This document is about a tetratricopeptide repeat protein from Clostridium, possibly one domain of it, and a minibinder designed against it.

Target sequence: MKNALEIDSKHFRILFNMGVFNKKLGNLDLAEEYYKKSIEENPYYPYSYLNYAVMYRAKEDYKRAIEIINKGIEENEDEGFLYYNRACFYVAINELDLALEDVLKSIELNDFFEDYMKKDEELDGIRNLEKYKKMF

Starting binder sequence: METLEEEMTEFMEKLARYAIEILDYFEETGREEEYEEAVDFFEDIMFEILDLFDSLSIEEFKELKKKLEEQIEEFVEEHR

Predicted structure:
Amino acid sequence: MKNALEIDSKHFRILFNMGVFNKKLGNLDLAEEYYKKSIEENPYYPYSYLNYAVMYRAKEDYKRAIEIINKGIEENEDEGFLYYNRACFYVAINELDLALEDVLKSIELNDFFEDYMKKDEELDGIRNLEKYKKMF
Amino acid sequence: METLEEEMTEFMEKLARYAIEILDYFEETGREEEYEEAVDFFEDIMFEILDLFDSLSIEEFKELKKKLEEQIEEFVEEHR
Repeated sequence: MKNALEIDSKHFRILFNMGVFNKKLGNLDLAEEYYKKSIEENPYYPYSYLNYAVMYRAKEDYKRAIEIINKGIEENEDEGFLYYNRACFYVAINELDLALEDVLKSIELNDFFEDYMKKDEELDGIRNLEKYKKMF
Repeated sequence: METLEEEMTEFMEKLARYAIEILDYFEETGREEEYEEAVDFFEDIMFEILDLFDSLSIEEFKELKKKLEEQIEEFVEEHR
């Protein structure tokens, strides 16, 4: 039986799911509000930052998407998929060296990303870098 | 005229507010097991709607909503 003196708060899960629901309906302003509330309730839930950033990626506002992911990384430094997605944003704004650094970090944290990035067309921009060719 | 999307939005907003109120109550009163059950219960309802999002008519959704409201009422009665 768990200690009854303190309940681990999970309200953020309801808020996050409302963000997903509203994004699916196309209610993007409301989805953003729910993701922000989820982050406020639990800043250590990396999926809130990812889903929030991806909304701005869809608008091709990659600088805003990167700002959001950076905040997610500050609170979730060991979550490889945050670096992987930031790499994709960096490719979109032609910051190819930064993208490669993030891909390597994501692979360091979880080697699943190595095979995944090799097939991901979104990362094609890094494949002609000399450092990439030496490593892959 | 209410569309399926308007009906779903209205229900999901009410559901989220009610879920938060119930979670607040269990948290404030130290009812940890009931809190955990409520989190899972409301999440499962939300996932069911999300899973069926593209496959329901408005009439089918109204029937689902009625069923889910009965399940919510039962949950609350069992955990008073």

Every structure and every effect described here was worked out by computer from predicted interfaces; none was measured in an experiment.

What happens if Glu13, in the binder's first helix, becomes arginine: Glu13Arg? The mutant is expected to be about as strong a binder as the starting design, which stays as the reference. Glu13 packs on the target's Met18 and hydrogen-bonds to its Tyr34. Arg13 loses that bond and only grazes Met18. Since even a reversed charge changes so little, this contact probably contributes little.

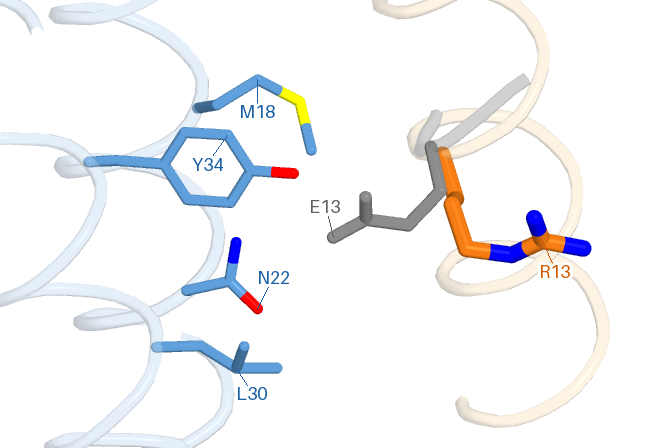
Close-up of Glu13Arg, with the old side chain in gray, the new one in orange and the target's Met18, Asn22, Leu30 and Tyr34 in blue. Each close-up shows one of several predicted models, with close polar atoms joined by dashes; the text counts only contacts that most of the models share.

The second helix carries a glutamate at position 43. What does Glu43Lys do? It is expected to make a far weaker binder, so the reference is unchanged. Glu43 forms a salt bridge with the target's Arg13 and a hydrogen bond to Asn17. With lysine, the model no longer places the binder reliably, so no new contacts can be read. The likely reason is charge: lysine and Arg13 are both positive and repel each other.

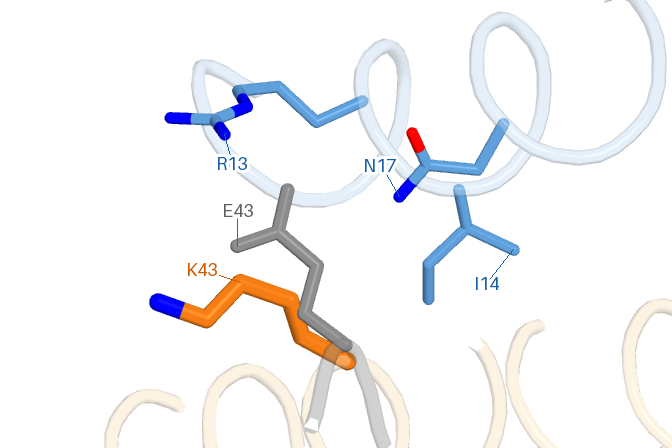
Close-up of Glu43Lys beside the target's Arg13, Ile14 and Asn17.

Leucine and isoleucine have the same atoms in a different arrangement. Does Leu50Ile, in the second helix, matter? The two are expected to bind about equally well, and leucine stays in the reference. Leu50 packs on the target's Phe21; Ile50 packs on Val20 and Phe21, and its backbone hydrogen-bonds to Lys24. Elsewhere, the binder's Phe47 gains packing on Asn17 while Glu43 loses its hydrogen bond there. Those gains and losses may roughly cancel.

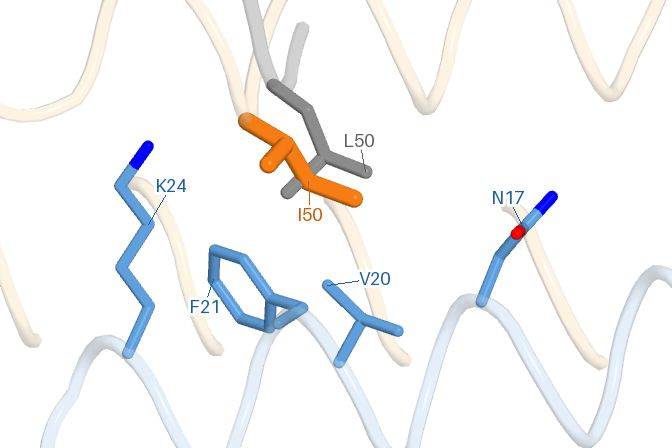
Close-up of Leu50Ile with the target's Asn17, Val20, Phe21 and Lys24.

Now three mutations at once: Asp24Tyr in the first helix, with Phe42Ile and Ile49Asp in the second. How does the set fare? It is expected to be a far weaker binder and is dropped. In the reference, Asp24 hydrogen-bonds to the target's His11, Phe42 lightly touches Ile14, and Ile49 has no lasting contact. The variant has no trustworthy placement on the target, so its contacts explain nothing, and the three mutations cannot be told apart.

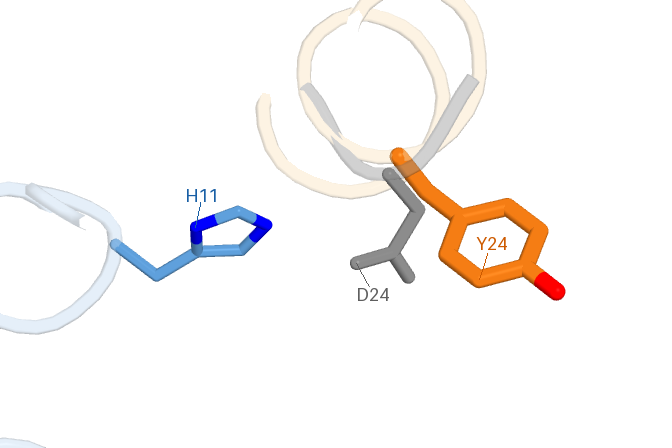
Close-up of Asp24Tyr near the target's His11, with the variant laid onto the earlier design's pose.

What if three first-helix residues change together: Ile20Val, Asp24Leu and Phe26Leu? This trio is expected to be a weaker binder, and the reference stands. Ile20 packs on the target's His11 and Ile14, whereas the smaller Val20 only brushes Ile14 and Leu15. Leu24 cannot make Asp24's hydrogen bond to His11, and Leu26 adds just a light touch on Ile7. The binder's Tyr35 also loses its side-chain contacts with His11. The weaker hold on His11 may explain the result, though no one mutation can be singled out.

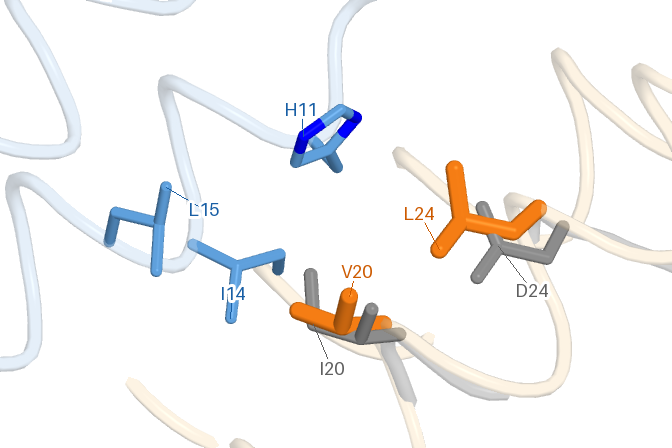
Close-up of Ile20Val and Asp24Leu with the target's His11, Ile14 and Leu15.

Phe42 lies in the second helix. Can a polar residue replace it, as in Phe42Asn? The mutant is expected to be a weaker binder, and phenylalanine is kept. The contacts explain little: both side chains only skim the target's Ile14. Leu23 and Leu50 of the binder even gain packing, on Ile14 and Lys24, while Tyr35 loses a hydrogen bond to the backbone of His11. Losing a greasy aromatic ring may cost something that this contact list doesn't capture.

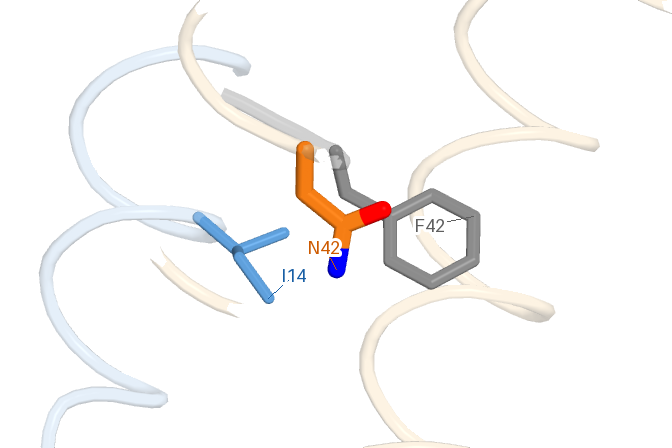
Close-up of Phe42Asn with the target's Ile14.

How does a more greasy set do: Met8Leu and Glu13Met in the first helix, plus Tyr35Val in the second? It is expected to be a weaker binder, so none of the three is carried forward. Leu8 packs on the target's Phe21 just as Met8 does. Met13 lightly touches Met18 and Tyr34, without Glu13's hydrogen bond. The largest change is at position 35: tyrosine packs on Lys10 and His11 and hydrogen-bonds to both, while valine only packs on Lys10. Valine has no polar group in its side chain to replace those bonds, a plausible cause that this combined round cannot prove.

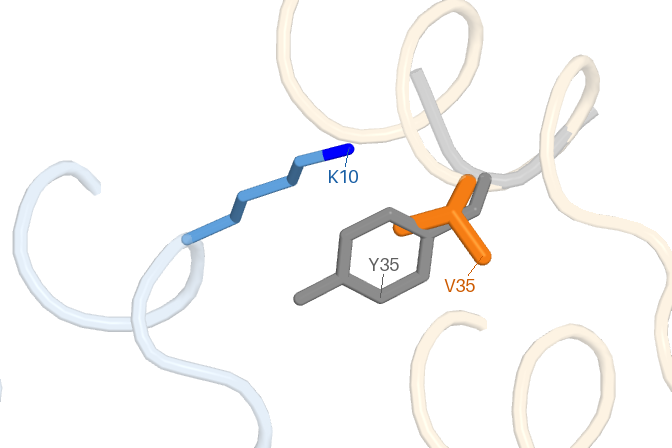
Close-up of Tyr35Val with the target's Lys10, with the old binder laid onto the new pose.

Does adding a hydroxyl to a second-helix ring, Phe47Tyr, change anything? The mutant is expected to bind about as well as the reference, which remains in place. Phe47 barely meets the target's Asn17, while Tyr47 packs on it. The added contact brings no predicted gain, which suggests that this spot has little influence by itself.

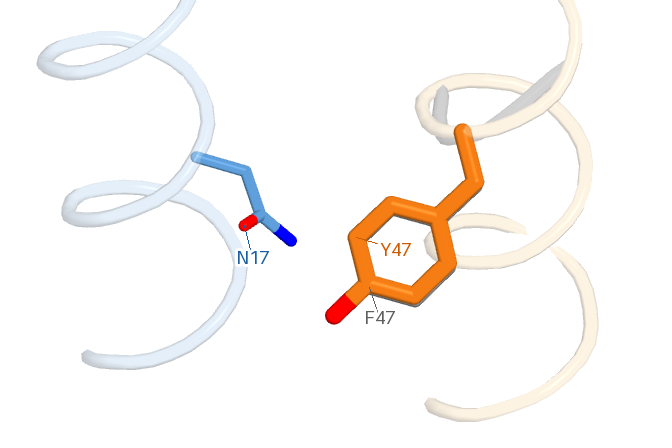
Close-up of Phe47Tyr with the target's Asn17.

Consider Met8Leu again, this time with Ile20Phe in the first helix and Val39Phe in the second. What do they do together? The set is expected to be a stronger binder, and all three mutations enter the reference. Leu8 still packs on the target's Phe21. Phe20 keeps Ile20's packing on His11 and Ile14 and adds Leu15; Phe39 keeps Val39's packing on Lys10 and Arg13 and adds Ile14. Phe47 also settles on Asn17, although Glu43 loses its packing on Arg13. The larger aromatic side chains probably cover more of the target's surface, but the gain belongs to the set.

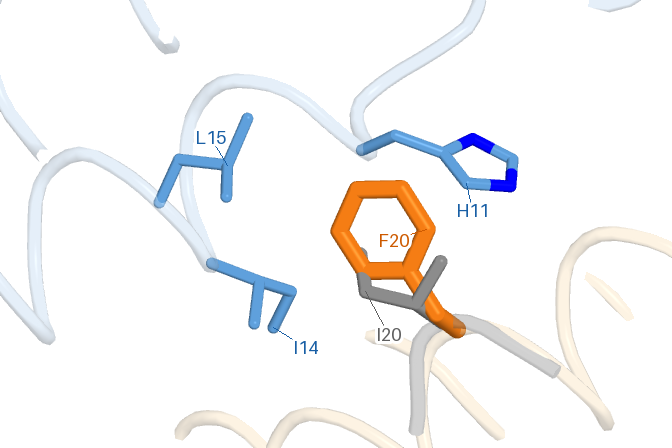
Close-up of Ile20Phe with the target's His11, Ile14 and Leu15.

With that new reference, what follows from Glu13Gln in the first helix and Phe47Leu and Leu50Met in the second? The variant is expected to be about as strong a binder, and the reference does not change. Gln13 makes the same light touches as Glu13, on the target's Met18, Leu30 and Tyr34. Leu47 loses Phe47's packing on Asn17, Met50 keeps Val20 and Phe21 but not Lys24, and Leu8 loses its packing on Phe21. These losses show no clear predicted cost, and the contacts do not say why.

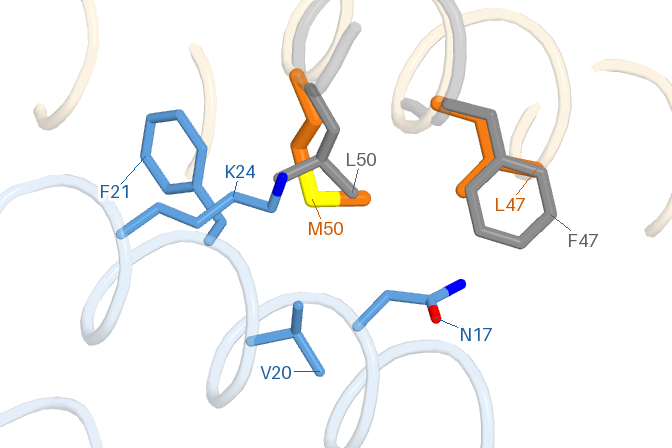
Close-up of Leu50Met and Phe47Leu with the target's Asn17, Val20, Phe21 and Lys24.

Leu50Ile returns, now beside Leu8, Phe20 and Phe39. Is the answer the same as before? No: here it is expected to make a stronger binder, and Ile50 joins the reference. It packs on the target's Val20 and Phe21, gives up Leu50's packing on Lys24, and gains a backbone hydrogen bond to that lysine. Nearby, the binder's Phe53 now packs on Phe21, and Asp54 forms a salt bridge with Lys24. These added contacts may account for the gain, which shows that a mutation's effect can depend on its surroundings.

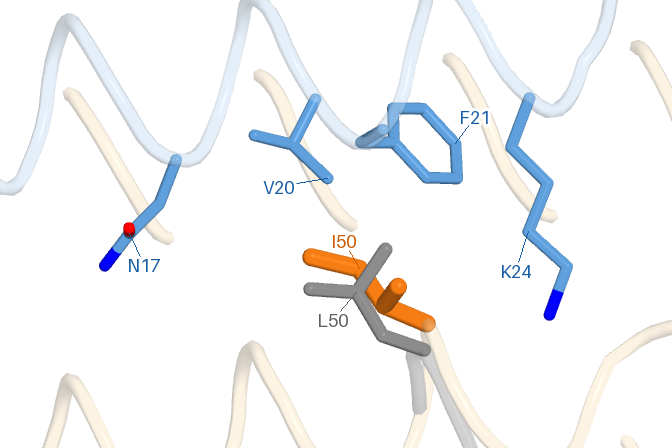
Close-up of Leu50Ile in the updated reference, with the target's Asn17, Val20, Phe21 and Lys24.

What if three polar or charged residues are removed: Glu13Met and Asp24Leu from the first helix, and Glu32Gly from the second? The result is expected to be a weaker binder, and all three original residues stay. Met13 touches the target's Met18 and Tyr34 about as lightly as Glu13 does. Leu24 loses both of Asp24's hydrogen bonds to His11, one from the side chain and one from the backbone, and Tyr35 loses its contacts with His11 too. Gly32, with no side chain to pack, only grazes Ile7. The shared loss around His11 is a likely cause, but the mutations were not separated.

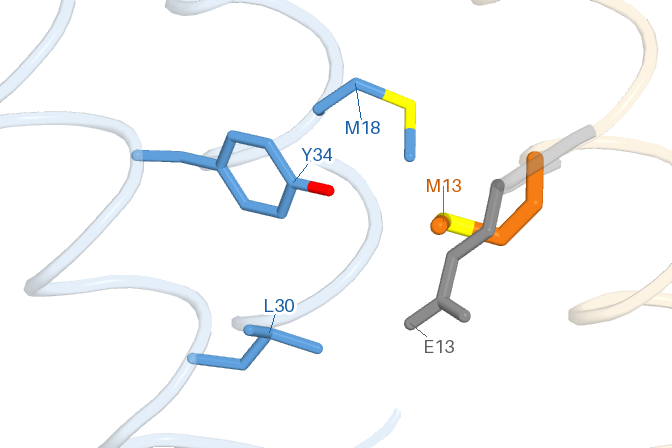
Close-up of Glu13Met with the target's Met18, Leu30 and Tyr34.

Can the first helix take bulkier side chains, with Ala16His, Phe20Trp and Glu27Leu? This version is expected to bind about as well as the reference, which is retained. His16 packs on the target's Ile14, Met18 and Tyr34, where Ala16 reaches only Met18. Trp20 keeps His11 and Leu15 but trades Ile14 for Glu41. Leu27 moves from Ile7 to His11. More contact does not bring a predicted gain here, perhaps because some good packing is exchanged rather than added.

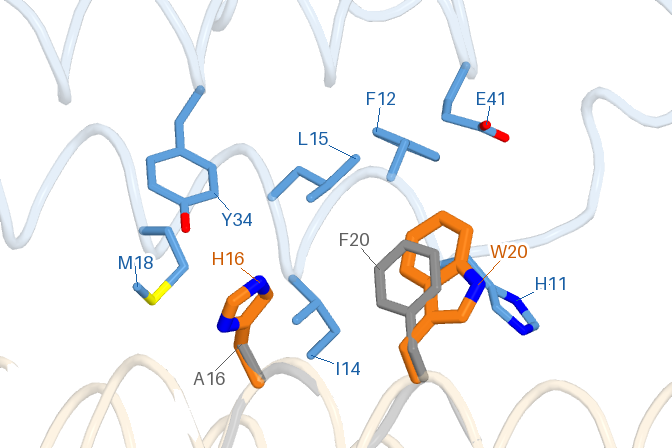
Close-up of Phe20Trp and Ala16His with the target's His11, Phe12, Ile14, Leu15, Met18, Tyr34 and Glu41.

Position 43 again: what if the acid stays but its side chain is shorter, as in Glu43Asp? The mutant is expected to be about as strong a binder, and glutamate stays in the reference. Asp43 keeps both the salt bridge with the target's Arg13 and the hydrogen bond to Asn17. The negative charge, which both residues share, seems to matter more than the length.

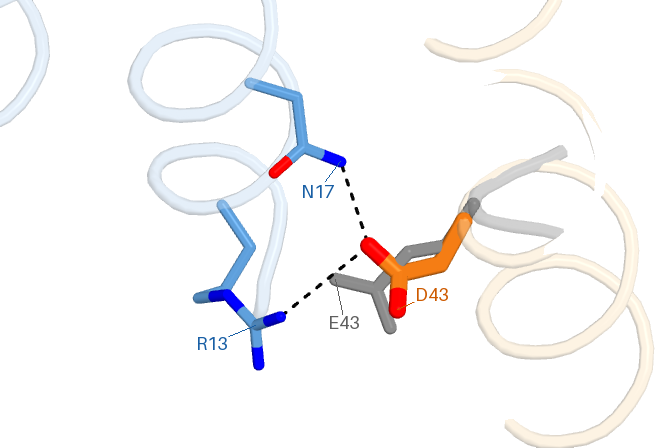
Close-up of Glu43Asp with the target's Arg13 and Asn17.

Gly30Asn in the loop is joined by Tyr35His and Ile50Tyr in the second helix. What is the combined effect? The trio is expected to be a weaker binder, so the reference holds. Asn30 gains a hydrogen bond to the target's Glu6, and Tyr50 packs on Val20, Phe21 and Lys24 but lacks Ile50's backbone bond to Lys24. His35 packs on Ile7 and Lys10, without Tyr35's packing on His11 or its hydrogen bonds. The binder's Glu36 also loses its salt bridge with Lys10. The lost polar contacts probably outweigh the new ones.

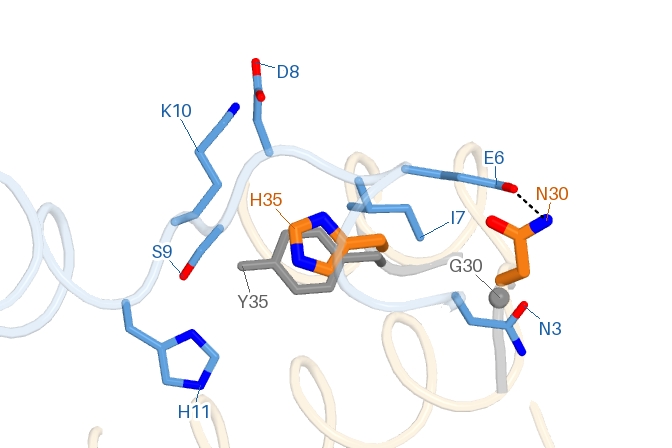
Close-up of Tyr35His and Gly30Asn with the target's Asn3, Glu6, Ile7, Asp8, Ser9, Lys10 and His11.

What comes of Met12Lys in the first helix, Arg31Met in the loop and Asp54Glu just after the second helix? The set is expected to be a far weaker binder and goes no further. Met12 packs on the target's Met18 and Phe21, Arg31 lightly touches Ile7, and Asp54 has its salt bridge with Lys24. The variant has no dependable placement to compare. Met12Lys is the likeliest culprit, since it puts a positive charge against greasy side chains, but the round does not isolate it.

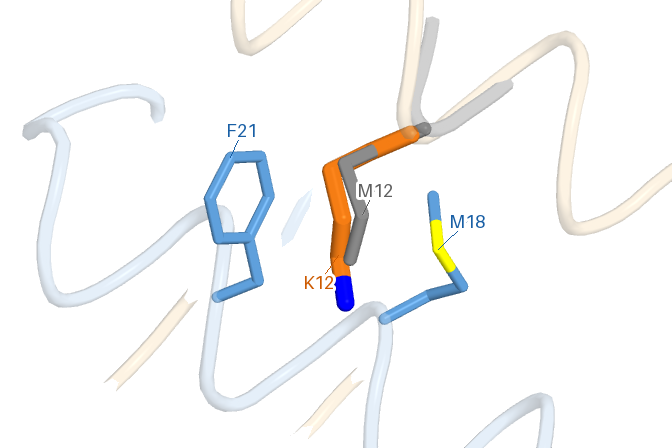
Close-up of Met12Lys with the target's Met18 and Phe21.

Three side chains shrink or change character: Phe26Ala in the first helix, with Glu32Ser and Phe47Met in the second. What does that do? It is expected to give a weaker binder, and the reference keeps its residues. Ala26 and Ser32 both lose touch with the target's Ile7, and the binder's Glu27 and Tyr35 stop packing there as well. Met47 meets Asn17 only lightly. Smaller side chains probably leave Ile7 poorly covered, despite a few new contacts elsewhere.

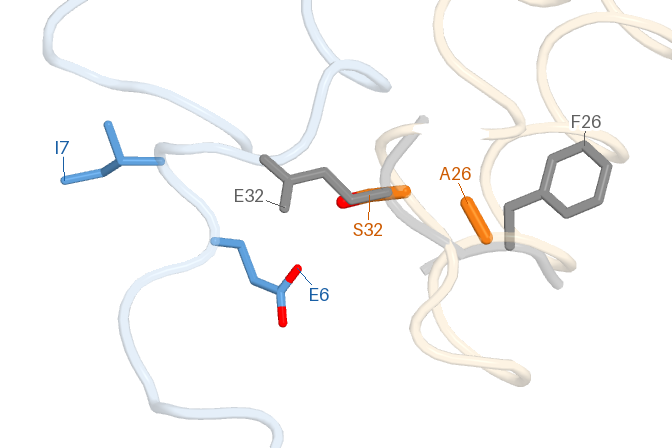
Close-up of Glu32Ser and Phe26Ala with the target's Glu6 and Ile7.

Finally, the second helix takes Phe41Leu, Met46Gln and Phe47Leu. Where does this lead? The variant is expected to be a stronger binder, and all three mutations are adopted. Position 41 has no lasting target contact before or after, and Leu47 touches Asn17 more lightly than Phe47. Gln46 gives up Met46's packing on Met18 but still packs on Ile14 and Asn17, and its side chain hydrogen-bonds to Asn17 and to the backbone of Ile14. Those polar bonds, which methionine lacks, may drive the gain, though the credit belongs to the trio.

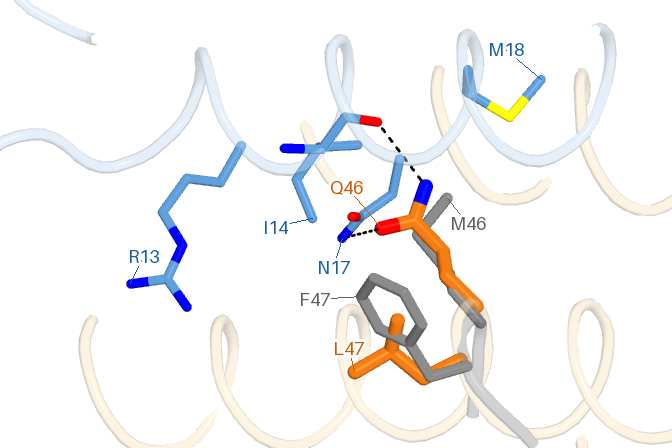
Close-up of Met46Gln and Phe47Leu with the target's Arg13, Ile14, Asn17 and Met18.

This last reference is the best design overall, and it is expected to be a far stronger binder than the starting one.

Final binder sequence: METLEEELTEFMEKLARYAFEILDYFEETGREEEYEEAFDLFEDIQLEIIDLFDSLSIEEFKELKKKLEEQIEEFVEEHR

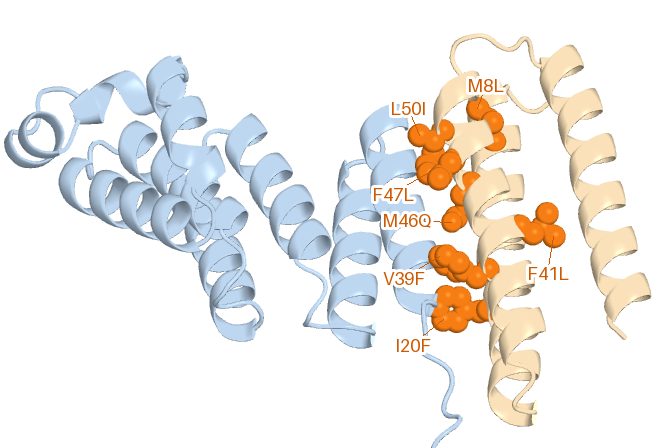
The whole final complex, with the target in pale blue, the binder in pale orange and the side chains that differ from the start as orange spheres.

What does this target want from a binder? The predictions favor greasy side chains in the first helix at positions 8, 12 and 20, facing the target's Phe21, Met18, His11, Ile14 and Leu15. Phenylalanine suits position 20, and also 39 in the second helix, though both arrived in one set. Isoleucine at 50 is favored once those changes are present.

Polar groups belong where they have partners. Position 43 needs a negative charge facing Arg13: aspartate serves about as well as glutamate, and lysine does not. Tyrosine at 35 and aspartate at 24 hold His11, and every set that replaced either one is predicted to be weaker. Glutamine at 46 looks promising beside Asn17, but it was never tried alone. Position 13 is forgiving of arginine, and apparently of glutamine.

The predictions advise against a positive charge at 43, and probably at 12, against asparagine at 42, and, less certainly, against trimming the side chains around Ile7. They also warn that more contacts do not always mean a stronger predicted binder.